Client: What is the target, and where does the binder sit?

Consultant: It is an archaeal protein of the 6-pyruvoyl tetrahydropterin synthase family. The starting design, a 65-residue minibinder, pairs its third strand with an exposed target strand and leans against the adjoining loops. Every structure and outcome here is a computational prediction, and none comes from an assay.

Client: Here is the target sequence: MMRIEIDGEYSGIKFSASHFIPGHAKCGRLHGHSYTLHLVLYGEKAEDGMVMDFVDLKKALKKIVDEFDHRVLLPTRSKNVIIKKGPEVEVMVGGKRYVFPSDDVLLLNISQTSAEELSELILARLVKILDFPPNVRIVEVGLDEERGQTAWAKREVAD

And here is the starting binder, our first reference: GEKELEFAMELYILDEENPSGLLLAVYNVRVRLNGGEWTEYEIYQVVDSEEEAKEIFAKIIKEFQ

Folding the sequences together gives this model.
């Protein structure tokens, strides 16, 4: 079984986004990160001698980072967050109120905008975008909020 | 003068696979004043039960009256 990797730091697969973690001391305040996105595939070489084309993988990663880039990330499934989306997006959390232009916001179908949940979400998005061929067995997505800190999500995608 | 507020509301309860076992309530609201343009809202709130969602639905309606 072969392993191929796209290291987002060296490939420039990054996005800038803002968020908060309700109930956390400092991270409960609105703040931002320069996120770096990594991808690892395990599988067998196809007839063309590749596990999968790096160009196709990078294009899919770029689509995802473009969606997330320069957005305020909000979790629609958070028990601690009430989101009112209209001409503006109004957010109520822990007695605090935020109001954003609707175009500045990305609503995510997750419970927390942690690196763990974001990496799982991004992995799910990649599976839909790429429709991995049968020779690809395992897909891993890594997400850095800072250099040296990576949350990894893993999925078996064979068959 | 007198104001004439028009609104329409729908409640959707999503029972997708939530690890916590909680429900996601989505309230779709349309409002307009004096025959003007419609303003549309979606309100996302996690609830413990369908009954809680209906109670919140009723409270939202009162805010538009």
């Amino acid at each position: 079984m072969m392993r191929i990797e796209i290291d987002g730091e060296y490939s420039g697969i990054k996005f800038s986004a803002s968020h908060f973690i309700p109930g956390h001391a400092k991270c409960g305040r609105l703040h931002g990160h320069s996120y770096t996105l990594h991808l690892v595939l395990y599988g067998e070489k196809a007839e063309d001698g590749m596990v999968m084309d790096f160009v196709d993988l990078k294009k899919a990663l770029k689509k995802i980072v473009d969606e997330f880039d320069h957005r305020v990330l909000l979790p629609t499934r958070s028990k601690n967050v009430i989101i009112k989306k209209g001409p503006e997006v109004e957010v109520m959390v822990g007695g605090k109120r935020y109001v954003f232009p609707s175009d500045d916001v990305l609503l995510l179908n997750i419970s927390q905008t942690s690196a763990e949940e974001l990496s799982e979400l991004i992995l799910a998005r990649l599976v839909k975008i790429l429709d991995f061929p049968p020779n690809v067995r395992i897909v891993e997505v890594g997400l850095d909020e800072e250099r040296g800190q990576t949350a990894w999500a893993k999925r078996e995608v064979a068959d | 003068g007198e104001k004439e507020l028009e609104f329409a509301m729908e409640l959707y309860i999503l029972d997708e696979e939530n690890p916590s076992g909680l429900l996601l309530a989505v309230y779709n609201v349309r409002v307009r004043l004096n025959g003007g343009e419609w303003t549309e809202y979606e309100i996302y709130q996690v609830v413990d039960s369908e009954e809680e969602a209906k109670e919140i639905f009723a409270k939202i309606i009162k805010e538009f009256q």

What does the binder substitution L22N do?

Consultant: L22 lies in a binder loop, resting against target K79. The change is predicted to be neutral, so the reference stays. Asparagine only grazes K79, suggesting that the leucine's contact matters little here.

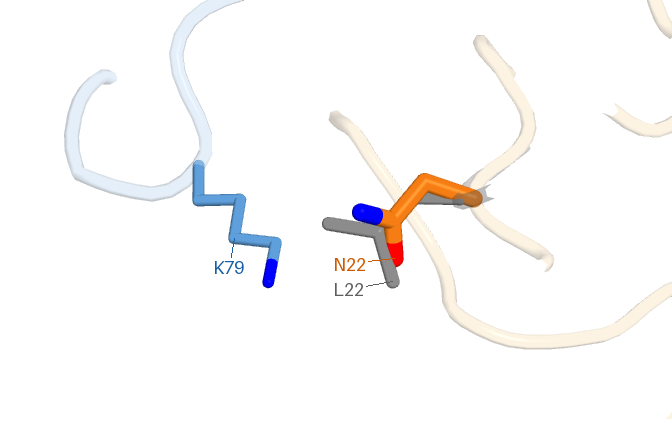
Binder L22N beside target K79, with the old side chain gray, the new one orange and target residues blue. Only one of the repeated predictions is pictured each time, with dashes for its possible hydrogen bonds; the discussion ignores those that don't recur across predictions.

Client: What if L22N comes with L14P and E16D?

Consultant: All three are in that loop: L14 brushes target R77, E16 has no lasting partner, and L22 meets target K79. This candidate is predicted to be beneficial and becomes the reference. D16 forms a salt bridge with R77, while P14 and N22 touch the target only lightly. The shorter acid may place its charge better, and proline may stiffen the loop, but neither effect is isolated.

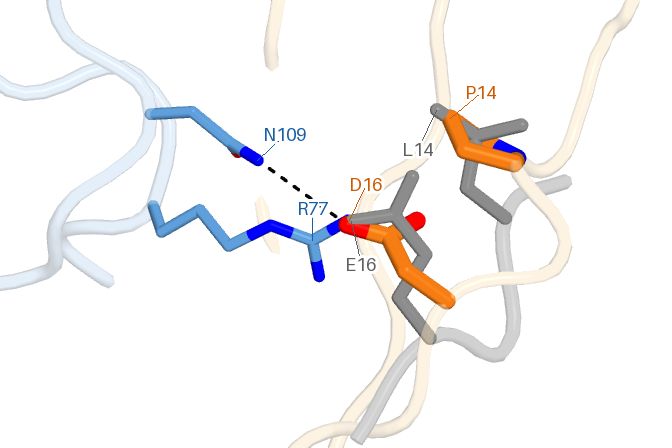
Binder E16D and L14P with target R77 and N109.

Client: And Y12L on top of that?

Consultant: Y12, in the binder's first strand, makes no consistent contact with the target. Leucine is predicted to be beneficial and is carried forward. The backbones of binder L12 and I13 now hydrogen-bond to target R77, binder D15 bonds to target N109, and binder E17 lies against target L121, although D16 loses its bridge to R77. Removing the bulky ring probably lets the loop settle differently.

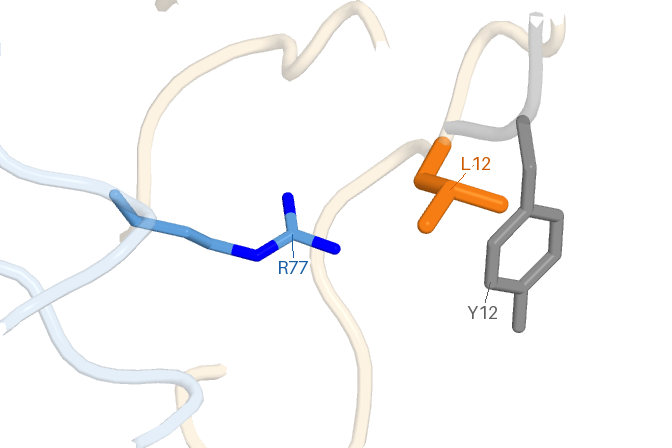
Binder Y12L near target R77, with the old binder laid onto the new pose.

Client: What about Y27F?

Consultant: Y27 belongs to the second strand and does not engage the target. Dropping its hydroxyl is predicted to be beneficial, so F27 joins the reference. It has no regular target partner either, and the contacts do not explain the gain.

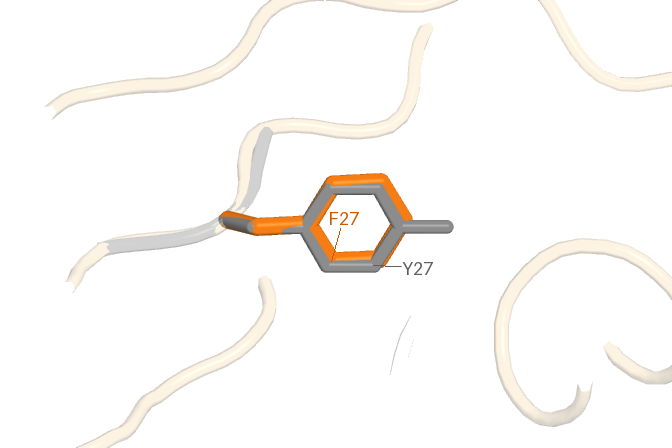
Binder Y27F, with no target residue near enough to show.

Client: How do N18P, E40R and E42Q fare together?

Consultant: In the loop, N18 sits against target I110 and hydrogen-bonds to target S111. In the third strand, E40 skims target K85, G86 and P87, and E42 pairs with K85 backbone to backbone. The set is predicted to be deleterious and is dropped. R40 and Q42 keep the old contacts, but P18 disengages. Binder P14 moves against target R77, while binder L12, I13 and D15 lose their hydrogen bonds. Proline cannot donate a hydrogen bond and may distort the loop, though the charge changes could also matter.

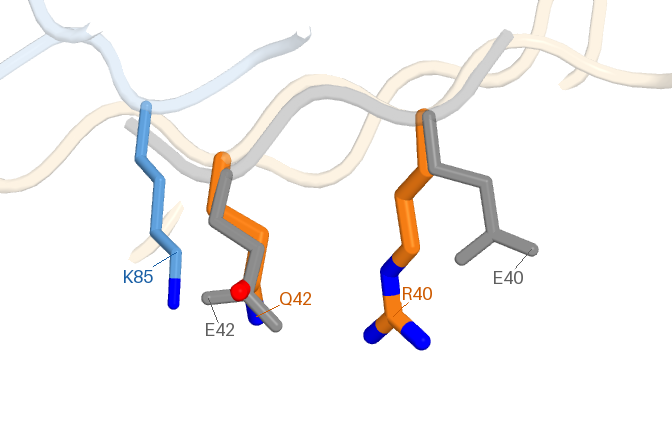
Binder E42Q and E40R with target K85.

Client: Does S49N change anything?

Consultant: S49 follows the third strand, in a loop, with no persistent target contact. The swap is predicted to be neutral and is not kept. Asparagine finds no partner either, as fits a mild polar exchange outside the interface.

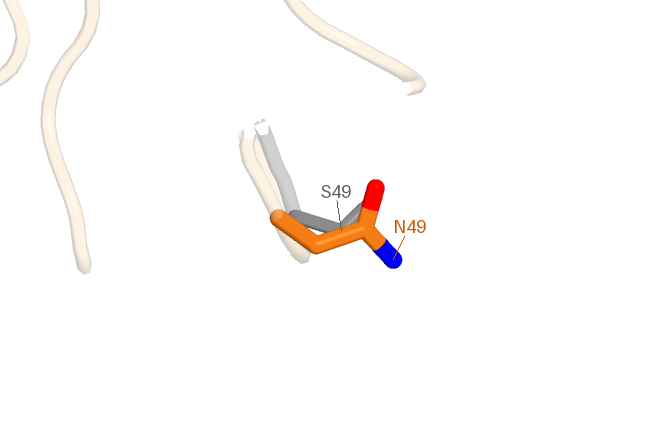
Binder S49N, with no target residue within drawing range.

Client: And D15E, T39V and E42R?

Consultant: D15 hydrogen-bonds to target N109, T39 rests on target P87, and E42 pairs with the backbone of target K85. Together they are predicted to be deleterious, so the reference stands. The strand contacts survive, but E15 lets go of N109, binder L12 loses its bond to target R77, and binder E17 loses a salt bridge with target R125. The longer acid may fit the loop poorly, although the other substitutions could share the blame.

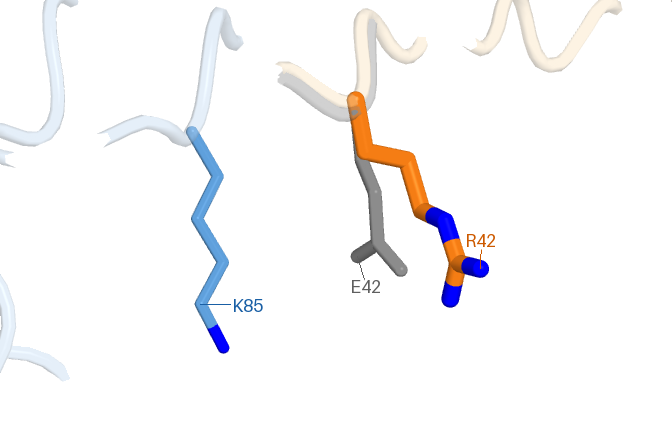
Binder E42R beside target K85.

Client: What happens with E4T, I13E, N28Y and V46A?

Consultant: Strand residues E4 and N28 have no stable target contacts. I13 bonds through its backbone to target R77, and V46, in the third strand, lies against target R77, S78 and K79. The combination is predicted to be beneficial, and all four enter the reference. T4 and Y28 remain uninvolved, E13 keeps the backbone bond, and A46 still meets R77 and K79. Salt bridges appear from binder D16 to target K128 and from binder D48 to target K79. Better charge pairing may explain the gain, but no single substitution can claim it.

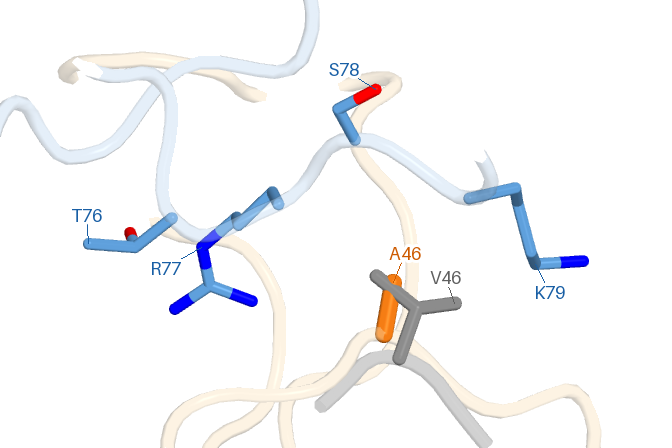
Binder V46A with target T76, R77, S78 and K79.

Client: How about N18R alone?

Consultant: N18 now nestles against target I110 and hydrogen-bonds to target E117 and S111, including the serine's backbone. Arginine is predicted to be deleterious, so N18 stays. R18 instead lies against target R77 and N109, bonding to the latter, while binder N22 picks up S111. The likely cost is giving up a compact polar network and putting a positive charge beside R77.

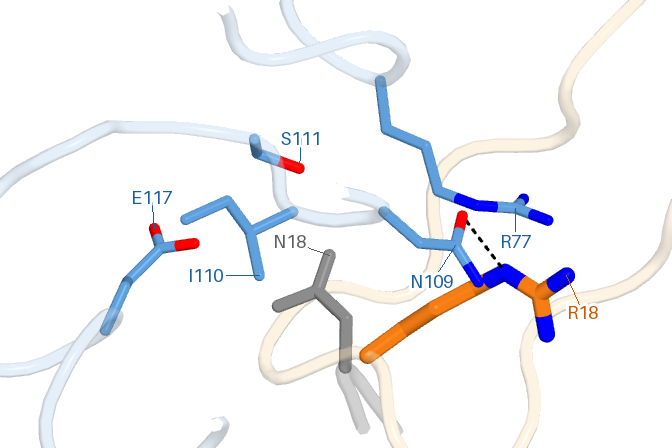
Binder N18R among target R77, N109, I110, S111 and E117.

Client: What does G21Y do?

Consultant: This loop glycine just brushes target S111. Replacing it is predicted to be deleterious, and the reference is unchanged. Tyrosine presses against target R77, I110 and E117 and hydrogen-bonds to E117. However, binder D16 loses its bridges to target K128 and R155, and binder N18 loses a bond to S111. The ring seems to make its contacts by displacing more useful ones.

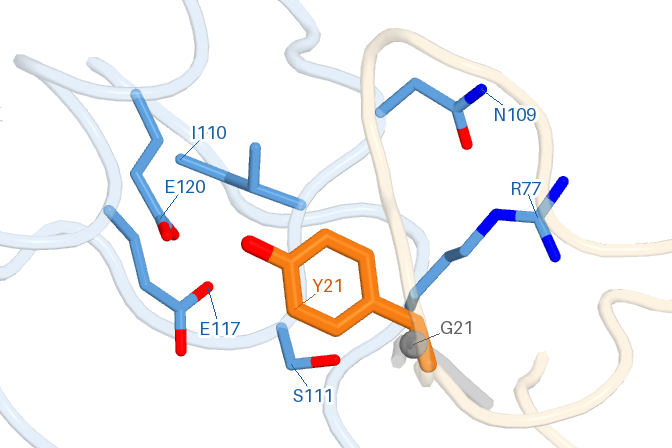
Binder G21Y with target R77, N109, I110, S111, E117 and E120.

Client: And G21A with E13Q and E42Y?

Consultant: G21 is at the fringe of target S111, while E13 and E42 use their backbones to bond to target R77 and K85, respectively. This candidate is predicted to be deleterious and is set aside. Those backbone bonds persist, and A21 touches R77. Binder N18 trades bonds to target S111 and E117 for the backbone of target N109. Even a methyl group at position 21 may crowd the loop, though alanine is not tested alone.

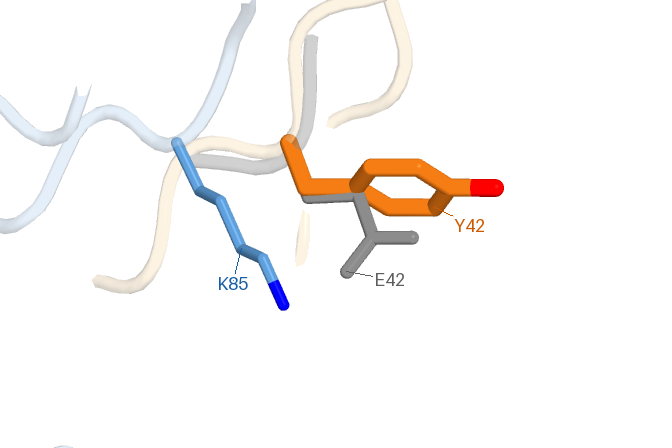
Binder E42Y next to target K85.

Client: What of L12E, I43V and Q45L?

Consultant: The L12 backbone bonds to target R77. Along the third strand, I43 rests on target K84 and Q45 on target I82. The trio is predicted to be deleterious and is not adopted. E12 and V43 retain their contacts, but L45 only skims target T76, V81 and I82, and binder N18 loses its bond to target E117. Looser strand packing is one plausible cause.

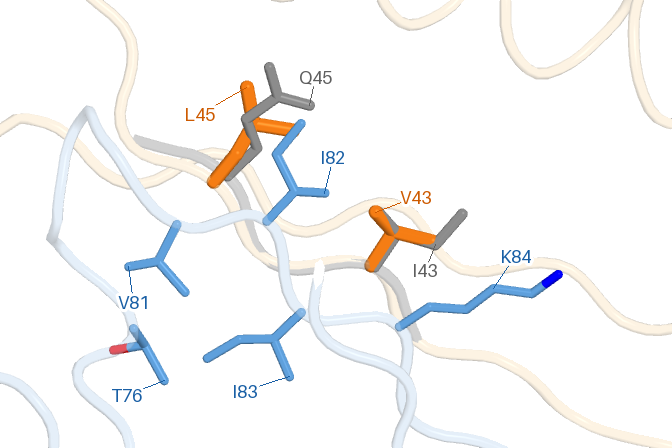
Binder I43V and Q45L with target T76, V81, I82, I83 and K84.

Client: How does E40D compare with the reference?

Consultant: E40 makes only glancing contact with target K85, G86 and P87. Shortening it is predicted to be neutral, so E40 remains. Aspartate keeps the same charge and marginal contacts, which probably explains the indifference.

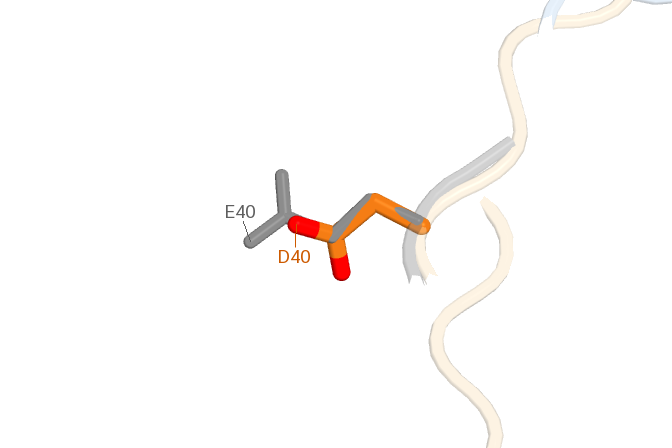
Binder E40D, with no target residue close enough to appear.

Client: What about P14L, D16E and N22L, which restore the starting residues?

Consultant: P14 grazes target R77, and D16 bridges to target K128 and R155. N22 hydrogen-bonds with R77 and leans on target K79. The reversal is predicted to be strongly deleterious and is discarded. L14 still grazes R77, E16 forms neither bridge, and L22 keeps its own backbone bond and the K79 contact but loses the bond to R77's backbone. Binder L12 also loses R77, and binder N18 loses target E117. Gains elsewhere, including a bridge from binder E52 to K79, apparently cannot compensate. Since D16E preserves charge, loop geometry is the likelier issue.

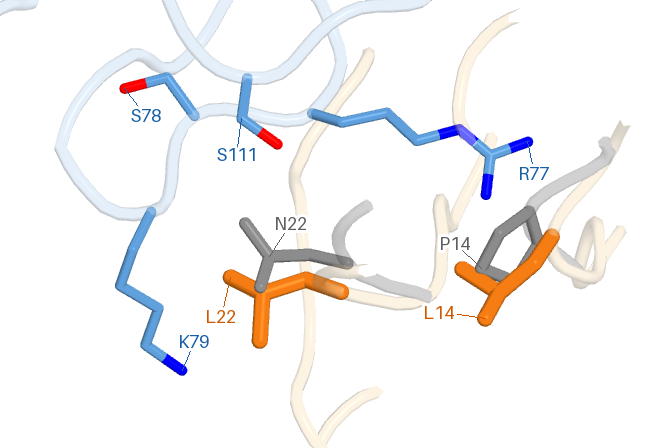
Binder N22L and P14L with target R77, S78, K79 and S111.

Client: And L12K?

Consultant: L12 reaches target R77 through its backbone. Lysine is predicted to be neutral, leaving leucine in the reference. The bond survives, although binder D16 loses its bridge to target K128. A backbone contact plausibly tolerates either side chain, and that bridge alone appears dispensable.

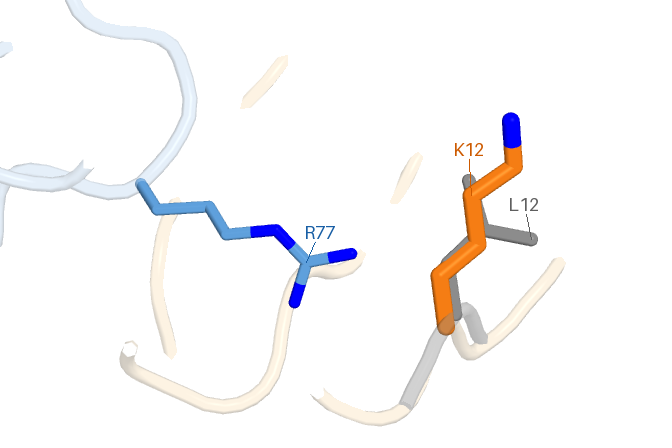
Binder L12K beside target R77.

Client: What do E17I, L24D and I43V do together?

Consultant: E17 lies on target L121 and bridges to target R125. L24, in the second strand, covers target T76 and R77, and I43 meets target K84. These substitutions are predicted to be strongly deleterious, so the reference holds. I17 touches target L121 and A124 but cannot form a salt bridge, D24 keeps only R77, and V43 keeps K84. Binder D16 loses its bridges and binder L12 its backbone bond, despite new contacts from binder D15, E52 and F64. Removing an acid from beside a basic helix and charging a hydrophobic position may both hurt.

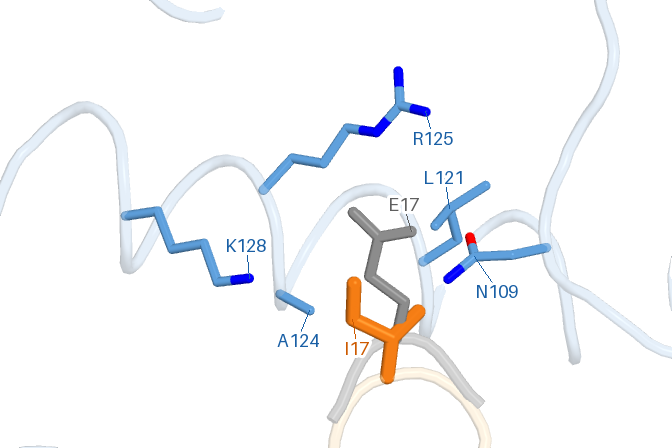
Binder E17I with target N109, L121, A124, R125 and K128.

Client: Which design is best overall?

Consultant: The candidate carrying E4T, Y12L, I13E, L14P, E16D, L22N, Y27F, N28Y and V46A. It is predicted to be far better than the start, and its interface is modelled with confidence. Its sequence is: GEKTLEFAMELLEPDDENPSGNLLAVFYVRVRLNGGEWTEYEIYQAVDSEEEAKEIFAKIIKEFQ

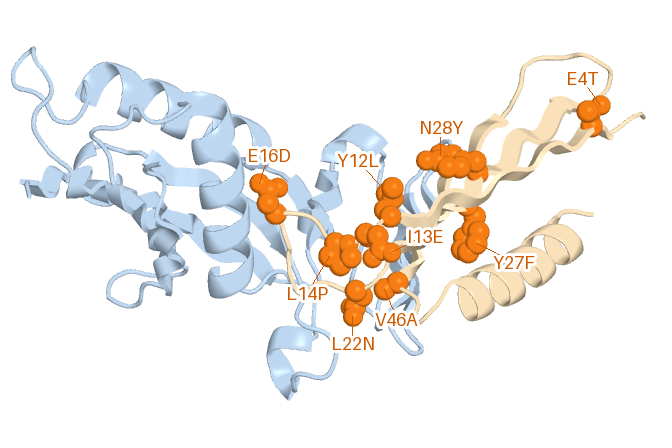
The whole final complex, with the target pale blue, the binder pale orange and side chains that differ from the start as orange spheres.

Client: So what does this target want from a binder?

Consultant: The predictions favor a paired strand alongside a precisely shaped, acidic loop. In the strand, the backbones of binder E42 and Y44 pair with target K85 and I83. Binder Y41 and Y44 supply aromatic packing, supported by T39, I43, Q45, a small A46 and nearby hydrophobic L24, though none of these is varied alone.

Around target R77, they favor backbone bonds from binder positions 12, 13 and 22, with leucine or lysine over tyrosine at 12, and P14, D16 and N22 as a set. Short polar side chains suit the loop: binder D15 for target N109, and binder N18 for target S111 and E117. Binder acids D16, E17 and D48 face the target's K128 and R155, R125, and K79, respectively.

The predictions argue against arginine at binder position 18 and a bulky replacement for G21. Less directly, they disfavor proline at 18, longer acids at 15 and 16, and removing the charge at 17 while adding one at 24. New contacts are not expected to help if they disrupt the loop's wider network.